Client: The target is a bacterial anti-sigma factor antagonist, with this sequence: MIGVKGLFSVKDFFWEYIVKLDKREEKGVMIVTASEKIDGITSPELENFLTDLIQKTTSNIILDCSDLKYISSAGLRVVLVTAKKLRAQNRELFLSGLNGPAKDVFQLSGFYSILKIFDTTAQALEQE

The starting binder is a nanobody, numbered sequentially along its chain: EVQLVESGGGLVQAGGSLRLSCVASGISKKREIVAWYRQPPGNERDWVATIFLDLDVEADSVKGRFTVSRDNAKNTLYLQMNSLEPEDTATYYCWDADNKIWGQGTLVTVSS

Here is the predicted structure of the unmutated complex.
Amino acid sequence: MIGVKGLFSVKDFFWEYIVKLDKREEKGVMIVTASEKIDGITSPELENFLTDLIQKTTSNIILDCSDLKYISSAGLRVVLVTAKKLRAQNRELFLSGLNGPAKDVFQLSGFYSILKIFDTTAQALEQE
Amino acid sequence: EVQLVESGGGLVQAGGSLRLSCVASGISKKREIVAWYRQPPGNERDWVATIFLDLDVEADSVKGRFTVSRDNAKNTLYLQMNSLEPEDTATYYCWDADNKIWGQGTLVTVSS
């Protein structure tokens, strides 16, 4: 491994696989923004973030995917597990802003039938 | 080419049970996402249940009454339907999302 400055090559490799996650509250609903990529390497970070949020909140959750570029089977699994956990607590997971290749994955997988997906976060907030 | 063949449909009285099977053949892709849908007479297809990897999910309208399962060795997807209601009357289809193929359907009629 490269030293402190030499960690740049390892750091570059790991940073290319980092999902960016932010949260905010709006109208009593938690909104999580997931950016970049959710794949086999980054999906555990998403899962931990959402699991912690579920434990600390009681509201519905909106997953804003407007900046999400890519999602794999591992990422889809995390989304489905989260939806199941929320439904068990009489809460809902809403998705919003899907576009591009990520939207194609959700459509081709049949997840539009399974999940509550909206074009925009504003529309998702109207549903609660 | 992948083919899906449903079986097990029929006429049953309300409160009864049926078990549907969907056998897949000619598989050329992995089968991570497989599902049951139903089409009531004169209506669009509605989602019933999905198996995704190690997870299963059911629509709220059938939760607690229907159980989806599969036998990977036999490439068979099952739907166990208990406590059937007249509103469950429909043609039931299996769907393989990875291979993008529907089965031919099997009719379930629930009489009151």

Where do they meet?

Consultant: On a mostly helical patch of the target, where hydrophobic L76, L80, F111 and I114 lie near polar S73, R77 and S109. The binder's CDR2 makes most of the contact, helped by CDR1, CDR3 and framework residues Y37 and W47. Every structure and binding effect described here is computed, not measured.

Client: The first mutant changes the binder's CDR2 with T50→L and L55→W. What happens?

Consultant: It is predicted to bind much more weakly than the start. T50 lies against target I114, and L55 against target L80 and V81. The larger replacements may crowd these spots, but the mutant has no reliable placement to inspect.

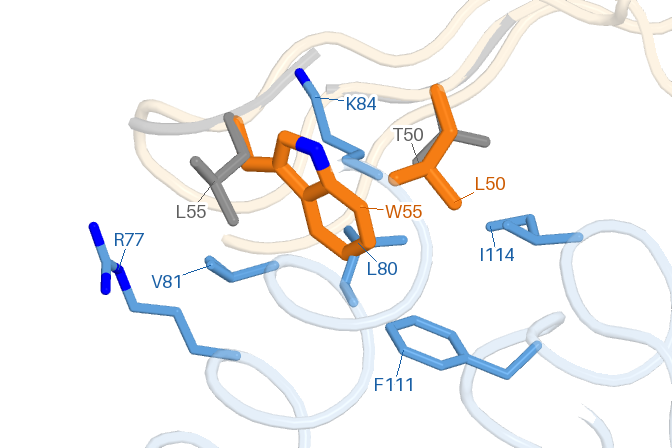
T50→L and L55→W laid onto the earlier pose near target L80, V81 and I114, with old side chains gray, new ones orange and target residues blue. Throughout, dashed lines are the polar contacts of just the one model drawn; a bond that most other predictions lack is treated as absent in the text.

Client: And T50→N with L55→I?

Consultant: Again, much weaker predicted binding, with an uncertain pose. Asparagine is more polar than threonine and isoleucine branches earlier than leucine, so either might fit those hydrophobic neighbors poorly.

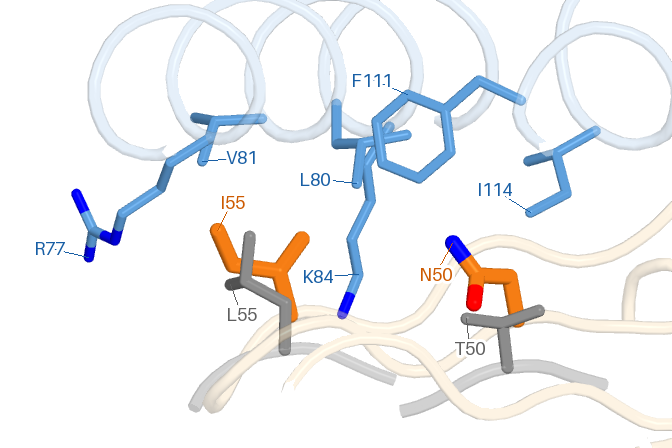
T50→N and L55→I near target L80, V81 and I114.

Client: What about I33→L in CDR1 and D56→T in CDR2?

Consultant: That mutant is expected to bind more weakly. Originally I33 touches target S109, and D56 has a backbone hydrogen bond with target K84. The new pose is too doubtful to show what becomes of either.

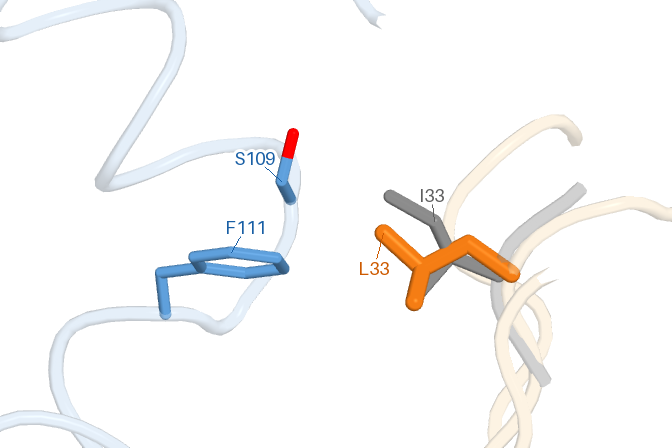
I33→L laid onto the earlier pose beside target S109 and F111.

Client: Next, T50→I with A59→D, also in CDR2?

Consultant: The prediction is far weaker binding. A59 only grazes target R87, while T50 rests on target I114. No dependable pose emerges, though every mutant so far that replaces T50 fares badly.

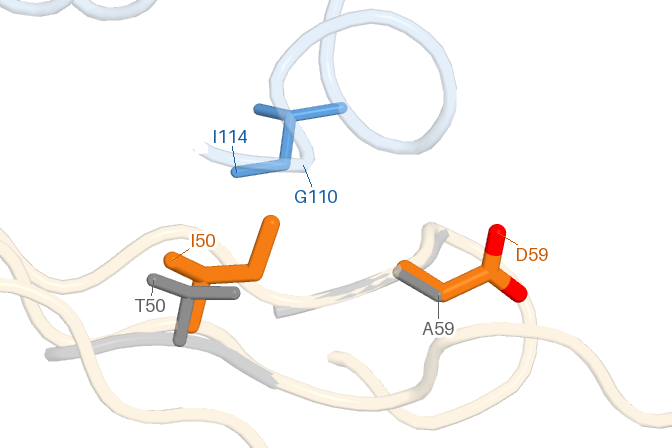
T50→I and A59→D laid onto the earlier pose near target G110 and I114.

Client: How do L55→D and V57→F in CDR2 fare?

Consultant: They are predicted to bind about as tightly as the start, which remains the running best. D55 trades hydrophobic contact for a salt bridge with target K84, and F57 moves from target L80 and K84 to I114. The pose shifts, breaking binder D54's salt bridge with target R77, so gains and losses may cancel.

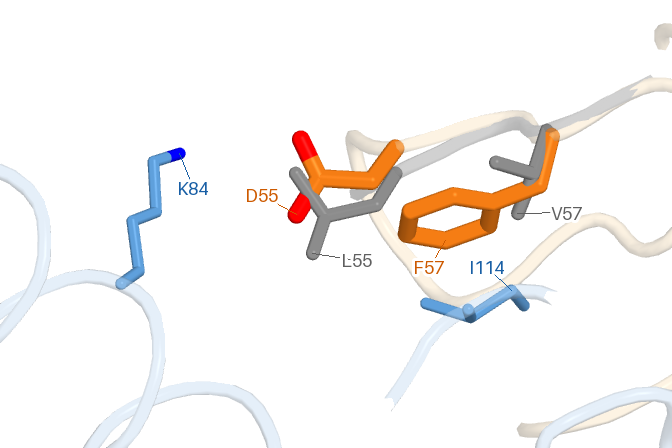
L55→D and V57→F with target K84 and I114, the old binder laid onto the new pose.

Client: And D56→E with K100→L in CDR3?

Consultant: Weaker binding is predicted. D56 has its backbone hydrogen bond with target K84, and K100 only skims target L108. Without a trustworthy new pose, the cause is unclear.

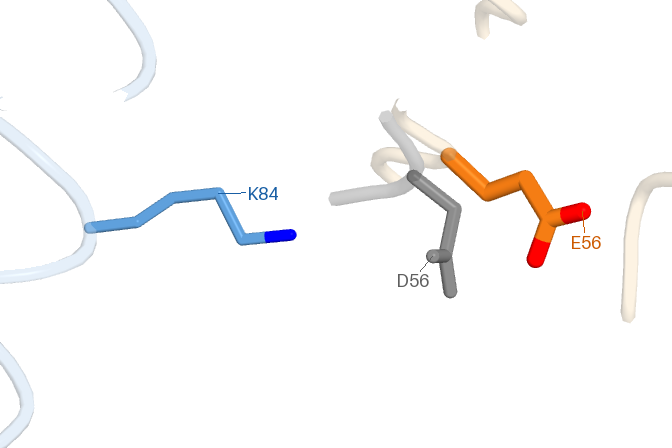
D56→E beside target K84.

Client: What does V57→F do alone?

Consultant: It is predicted to bind more tightly, and becomes the running best. The ring keeps valine's contacts with target L80 and K84 and also reaches I114, while binder I33 picks up target F111. Fuller hydrophobic coverage probably outweighs binder K63 nearing the like-charged target R87. This also suggests that L55→D offset the benefit earlier.

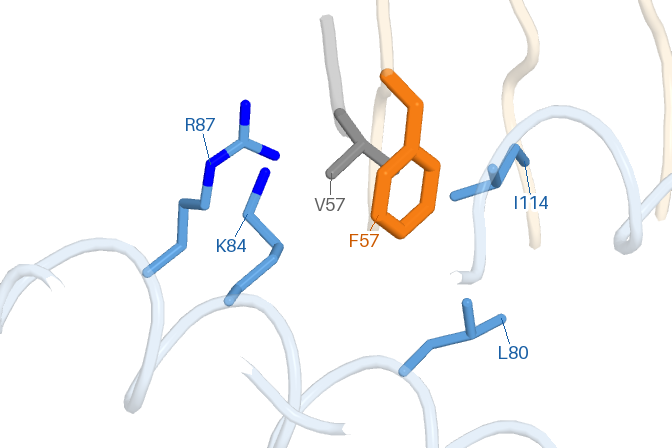
V57→F among target L80, K84, R87 and I114.

Client: On that background, L53→F in CDR2 and A97→Q in CDR3?

Consultant: The pair is predicted to bind much more weakly. F53 meets target R77 as leucine does, and Q97 turns a faint contact with target S109 into a hydrogen bond. Binder T50 leaves target I114 for the backbone of S109. These contacts don't explain so large a loss.

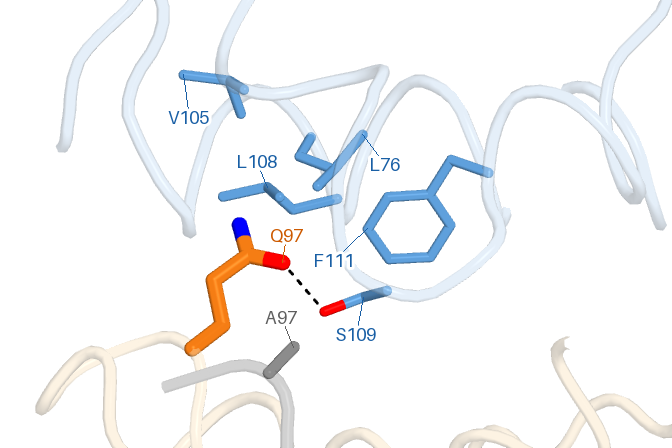
A97→Q near target L108 and S109.

Client: What of I33→M with W95→F in CDR3?

Consultant: Expect weaker binding. M33 keeps isoleucine's contacts with target S109 and F111, and neither ring at 95 touches the target steadily, so the interface offers no clear reason.

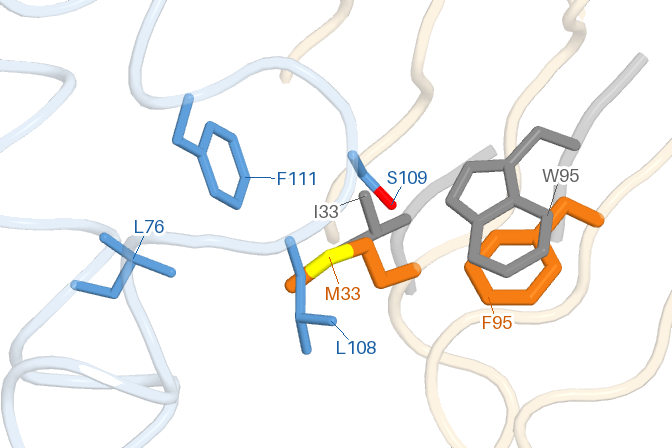
I33→M and W95→F near target L108, S109 and F111.

Client: And F52→V with F57→I, both in CDR2?

Consultant: This mutant is predicted to bind more tightly and is the new running best. V52 keeps target S73 and F111 but gives up L76, R77 and L80, while I57 keeps target L80 and I114 and swaps K84 for F111. The pose shifts, and binder Y37 hydrogen bonds to the backbone of target L108. Smaller side chains may let the binder seat better, though neither can be credited alone.

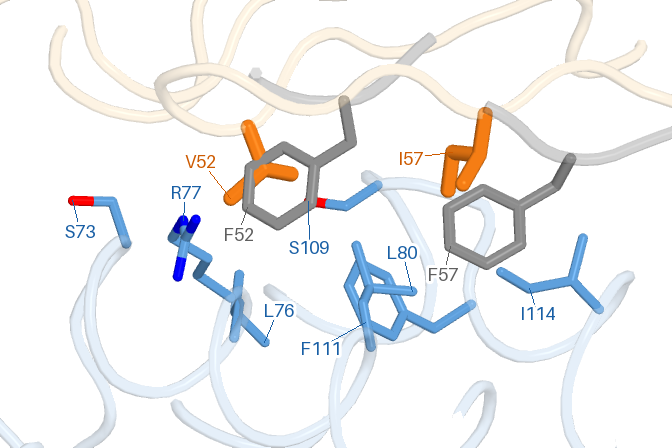
F52→V and F57→I among target S73, L80, F111 and I114.

Client: What about I33→Y with D54→W in CDR2?

Consultant: Predicted binding is far weaker, with no settled pose. I33 now sits against target S73 and L76, where tyrosine may be too bulky, and tryptophan cannot make D54's salt bridge with target R77.

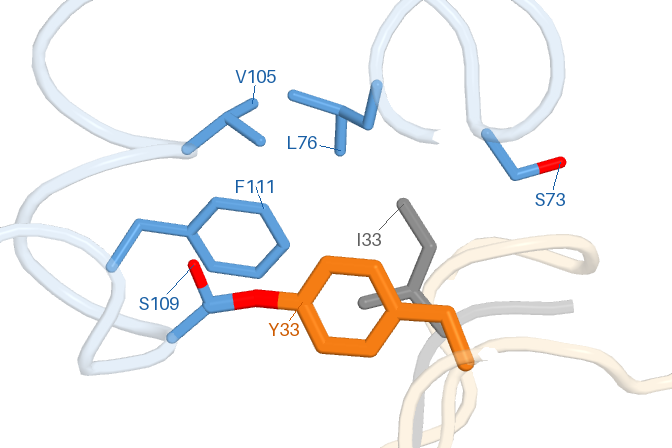
I33→Y near target S73 and L76.

Client: Then L53→I and L55→Y?

Consultant: The prediction is essentially unchanged, so the running best stays. I53 preserves the contacts with target S73 and R77. Y55 keeps target R77 and L80 and adds V81, so a ring can fit here without obvious benefit.

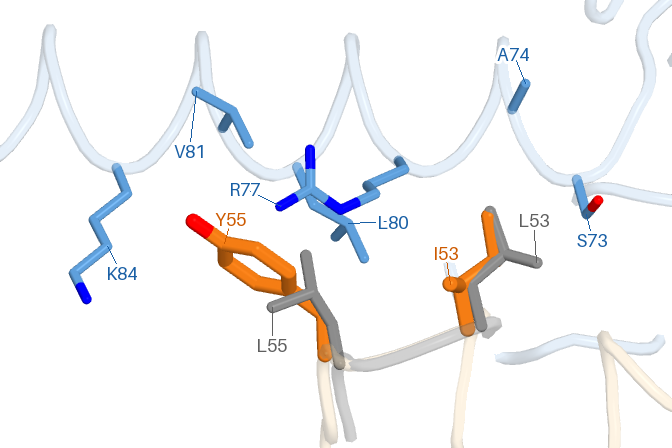
L53→I and L55→Y along target S73, R77, L80 and V81.

Client: And E32→R in CDR1 with L55→F?

Consultant: Together they are predicted to bind much more weakly. R32 still touches target S73 but loses glutamate's hydrogen bond, and F55 keeps target L80 while trading R77 for V81. Since tyrosine is tolerated at 55, the charge reversal is a plausible, unproven cause.

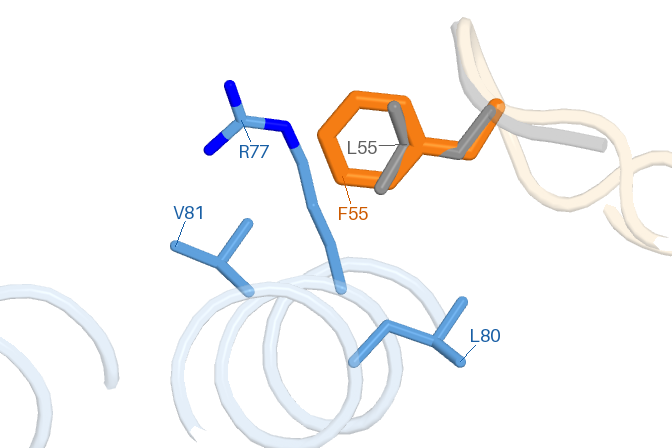
L55→F beside target R77, L80 and V81.

Client: How about I33→L with L53→E?

Consultant: Tighter binding is predicted, making this the running best. Leucine at 53 only touches target S73 and R77, whereas glutamate also hydrogen bonds to S73 and the backbone of A74. L33 keeps target L76 and releases S73. An acid plausibly suits this polar spot beside an arginine, but the two mutations aren't separated.

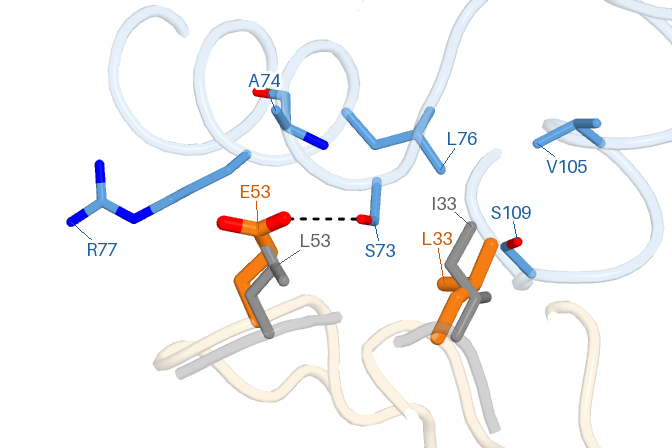
I33→L and L53→E near target S73, A74, L76 and R77.

Client: Next, V52→M and D54→Y?

Consultant: That mutant is expected to bind far more weakly. V52 now touches target L76, R77, L80 and F111, and methionine retains only F111. Y54 stays against target R77 without the salt bridge, and binder E53 loses its hydrogen bond to target S73. CDR2's polar anchoring seems to loosen.

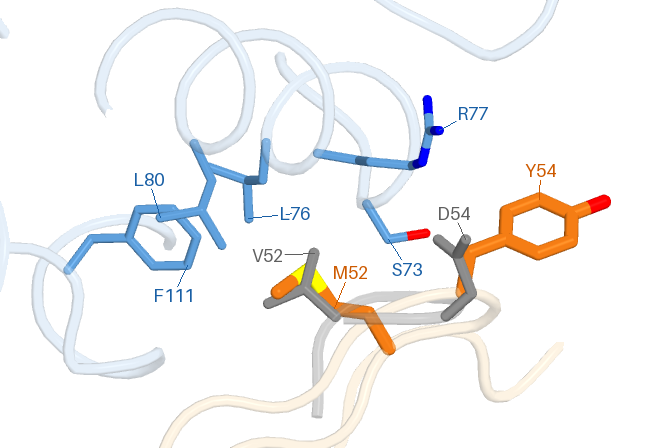
V52→M and D54→Y near target S73, R77, L80 and F111.

Client: What about T50→I with D54→N?

Consultant: Much weaker binding is predicted, and the pose is unreliable. T50 now hydrogen bonds to the backbone of target S109, which isoleucine's side chain cannot do. Asparagine lacks the charge that pairs D54 with target R77. Either loss could matter.

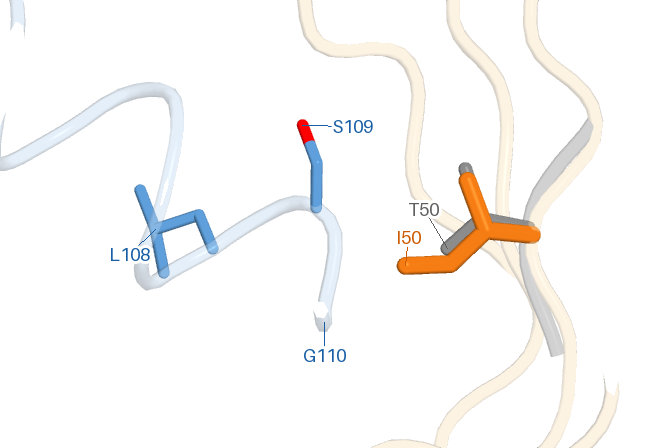
T50→I laid onto the earlier pose beside target L108, S109 and G110.

Client: And E58→Y in CDR2 with A97→G?

Consultant: They are predicted to bind more tightly, and both carry into the running best. Position 58 only brushes target I114 before and after, and 97 has no steady contact either way. Binder L33 and W95 gain contact with target S109, so the benefit may be indirect.

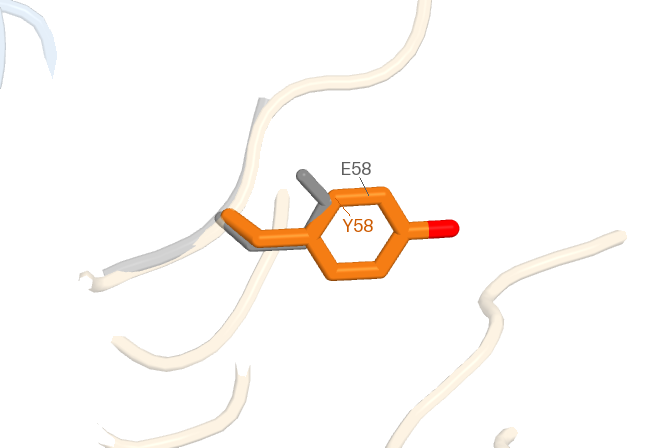
E58→Y, with no target residue close enough to be drawn.

Client: What does W95→R do by itself?

Consultant: It is predicted to bind more weakly. Tryptophan lies against target L108 and S109, while arginine just grazes L108, and binder L33 and T50 lose packing against target S109. The broad ring probably supports this edge better than a flexible, charged chain.

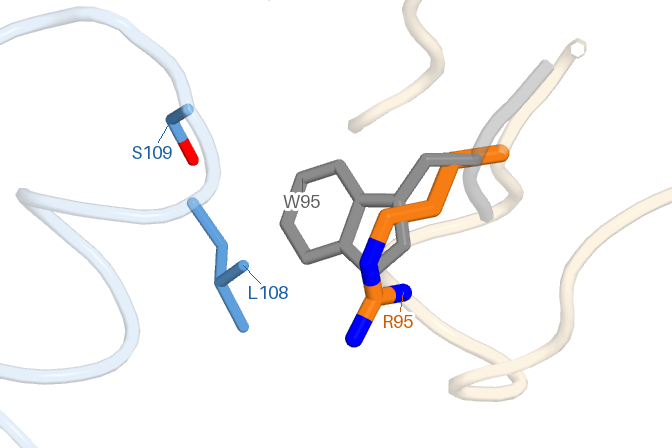
W95→R beside target L108 and S109.

Client: And V52→H with L55→F?

Consultant: The prediction is much weaker binding. H52 hydrogen bonds to target S73 but leaves L76 and R77, while binder E53 loses its bonds to target S73 and A74. F55 keeps target R77 and L80 and adds F111. Histidine may be displacing a better partner for that serine.

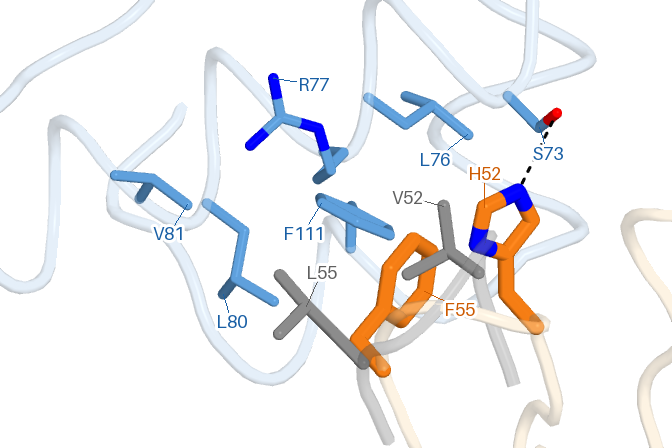
V52→H and L55→F among target S73, R77, L80 and F111.

Client: Which design is best overall?

Consultant: The one differing from the start by I33→L, F52→V, L53→E, V57→I, E58→Y and A97→G. It has a confidently modelled interface and is predicted to bind much more tightly than the start.

Its sequence is: EVQLVESGGGLVQAGGSLRLSCVASGISKKRELVAWYRQPPGNERDWVATIVEDLDIYADSVKGRFTVSRDNAKNTLYLQMNSLEPEDTATYYCWDGDNKIWGQGTLVTVSS

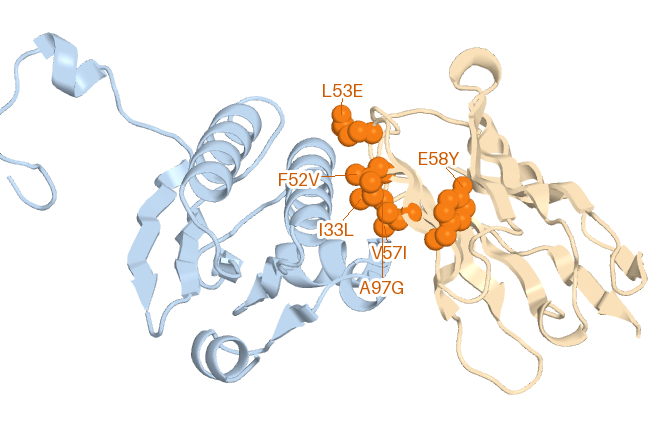
The whole final complex, with the target pale blue, the binder pale orange and side chains that differ from the start as orange spheres.

Client: So what does this target want from a binder?

Consultant: The predictions favor a CDR2 that combines acids with moderately sized hydrophobic side chains. Binder E53 hydrogen bonds to target S73 and A74, and binder D54 pairs with target R77. Binder L33, V52, L55 and I57 together cover target L76, L80, F111 and I114, with tyrosine also tolerated at 55. Along target L108 and S109, the favored arrangement has binder Y37 and T50 hydrogen bonding to the backbone, with the rings of binder W47 and W95 alongside.

They disfavor arginine at binder position 95 and, less certainly because those mutations come in pairs, replacing T50 or D54, reversing the charge at 32, or putting methionine or histidine at 52. A new hydrogen bond is not enough by itself: the favored changes leave the salt bridge to target R77 intact and the hydrophobic patch covered.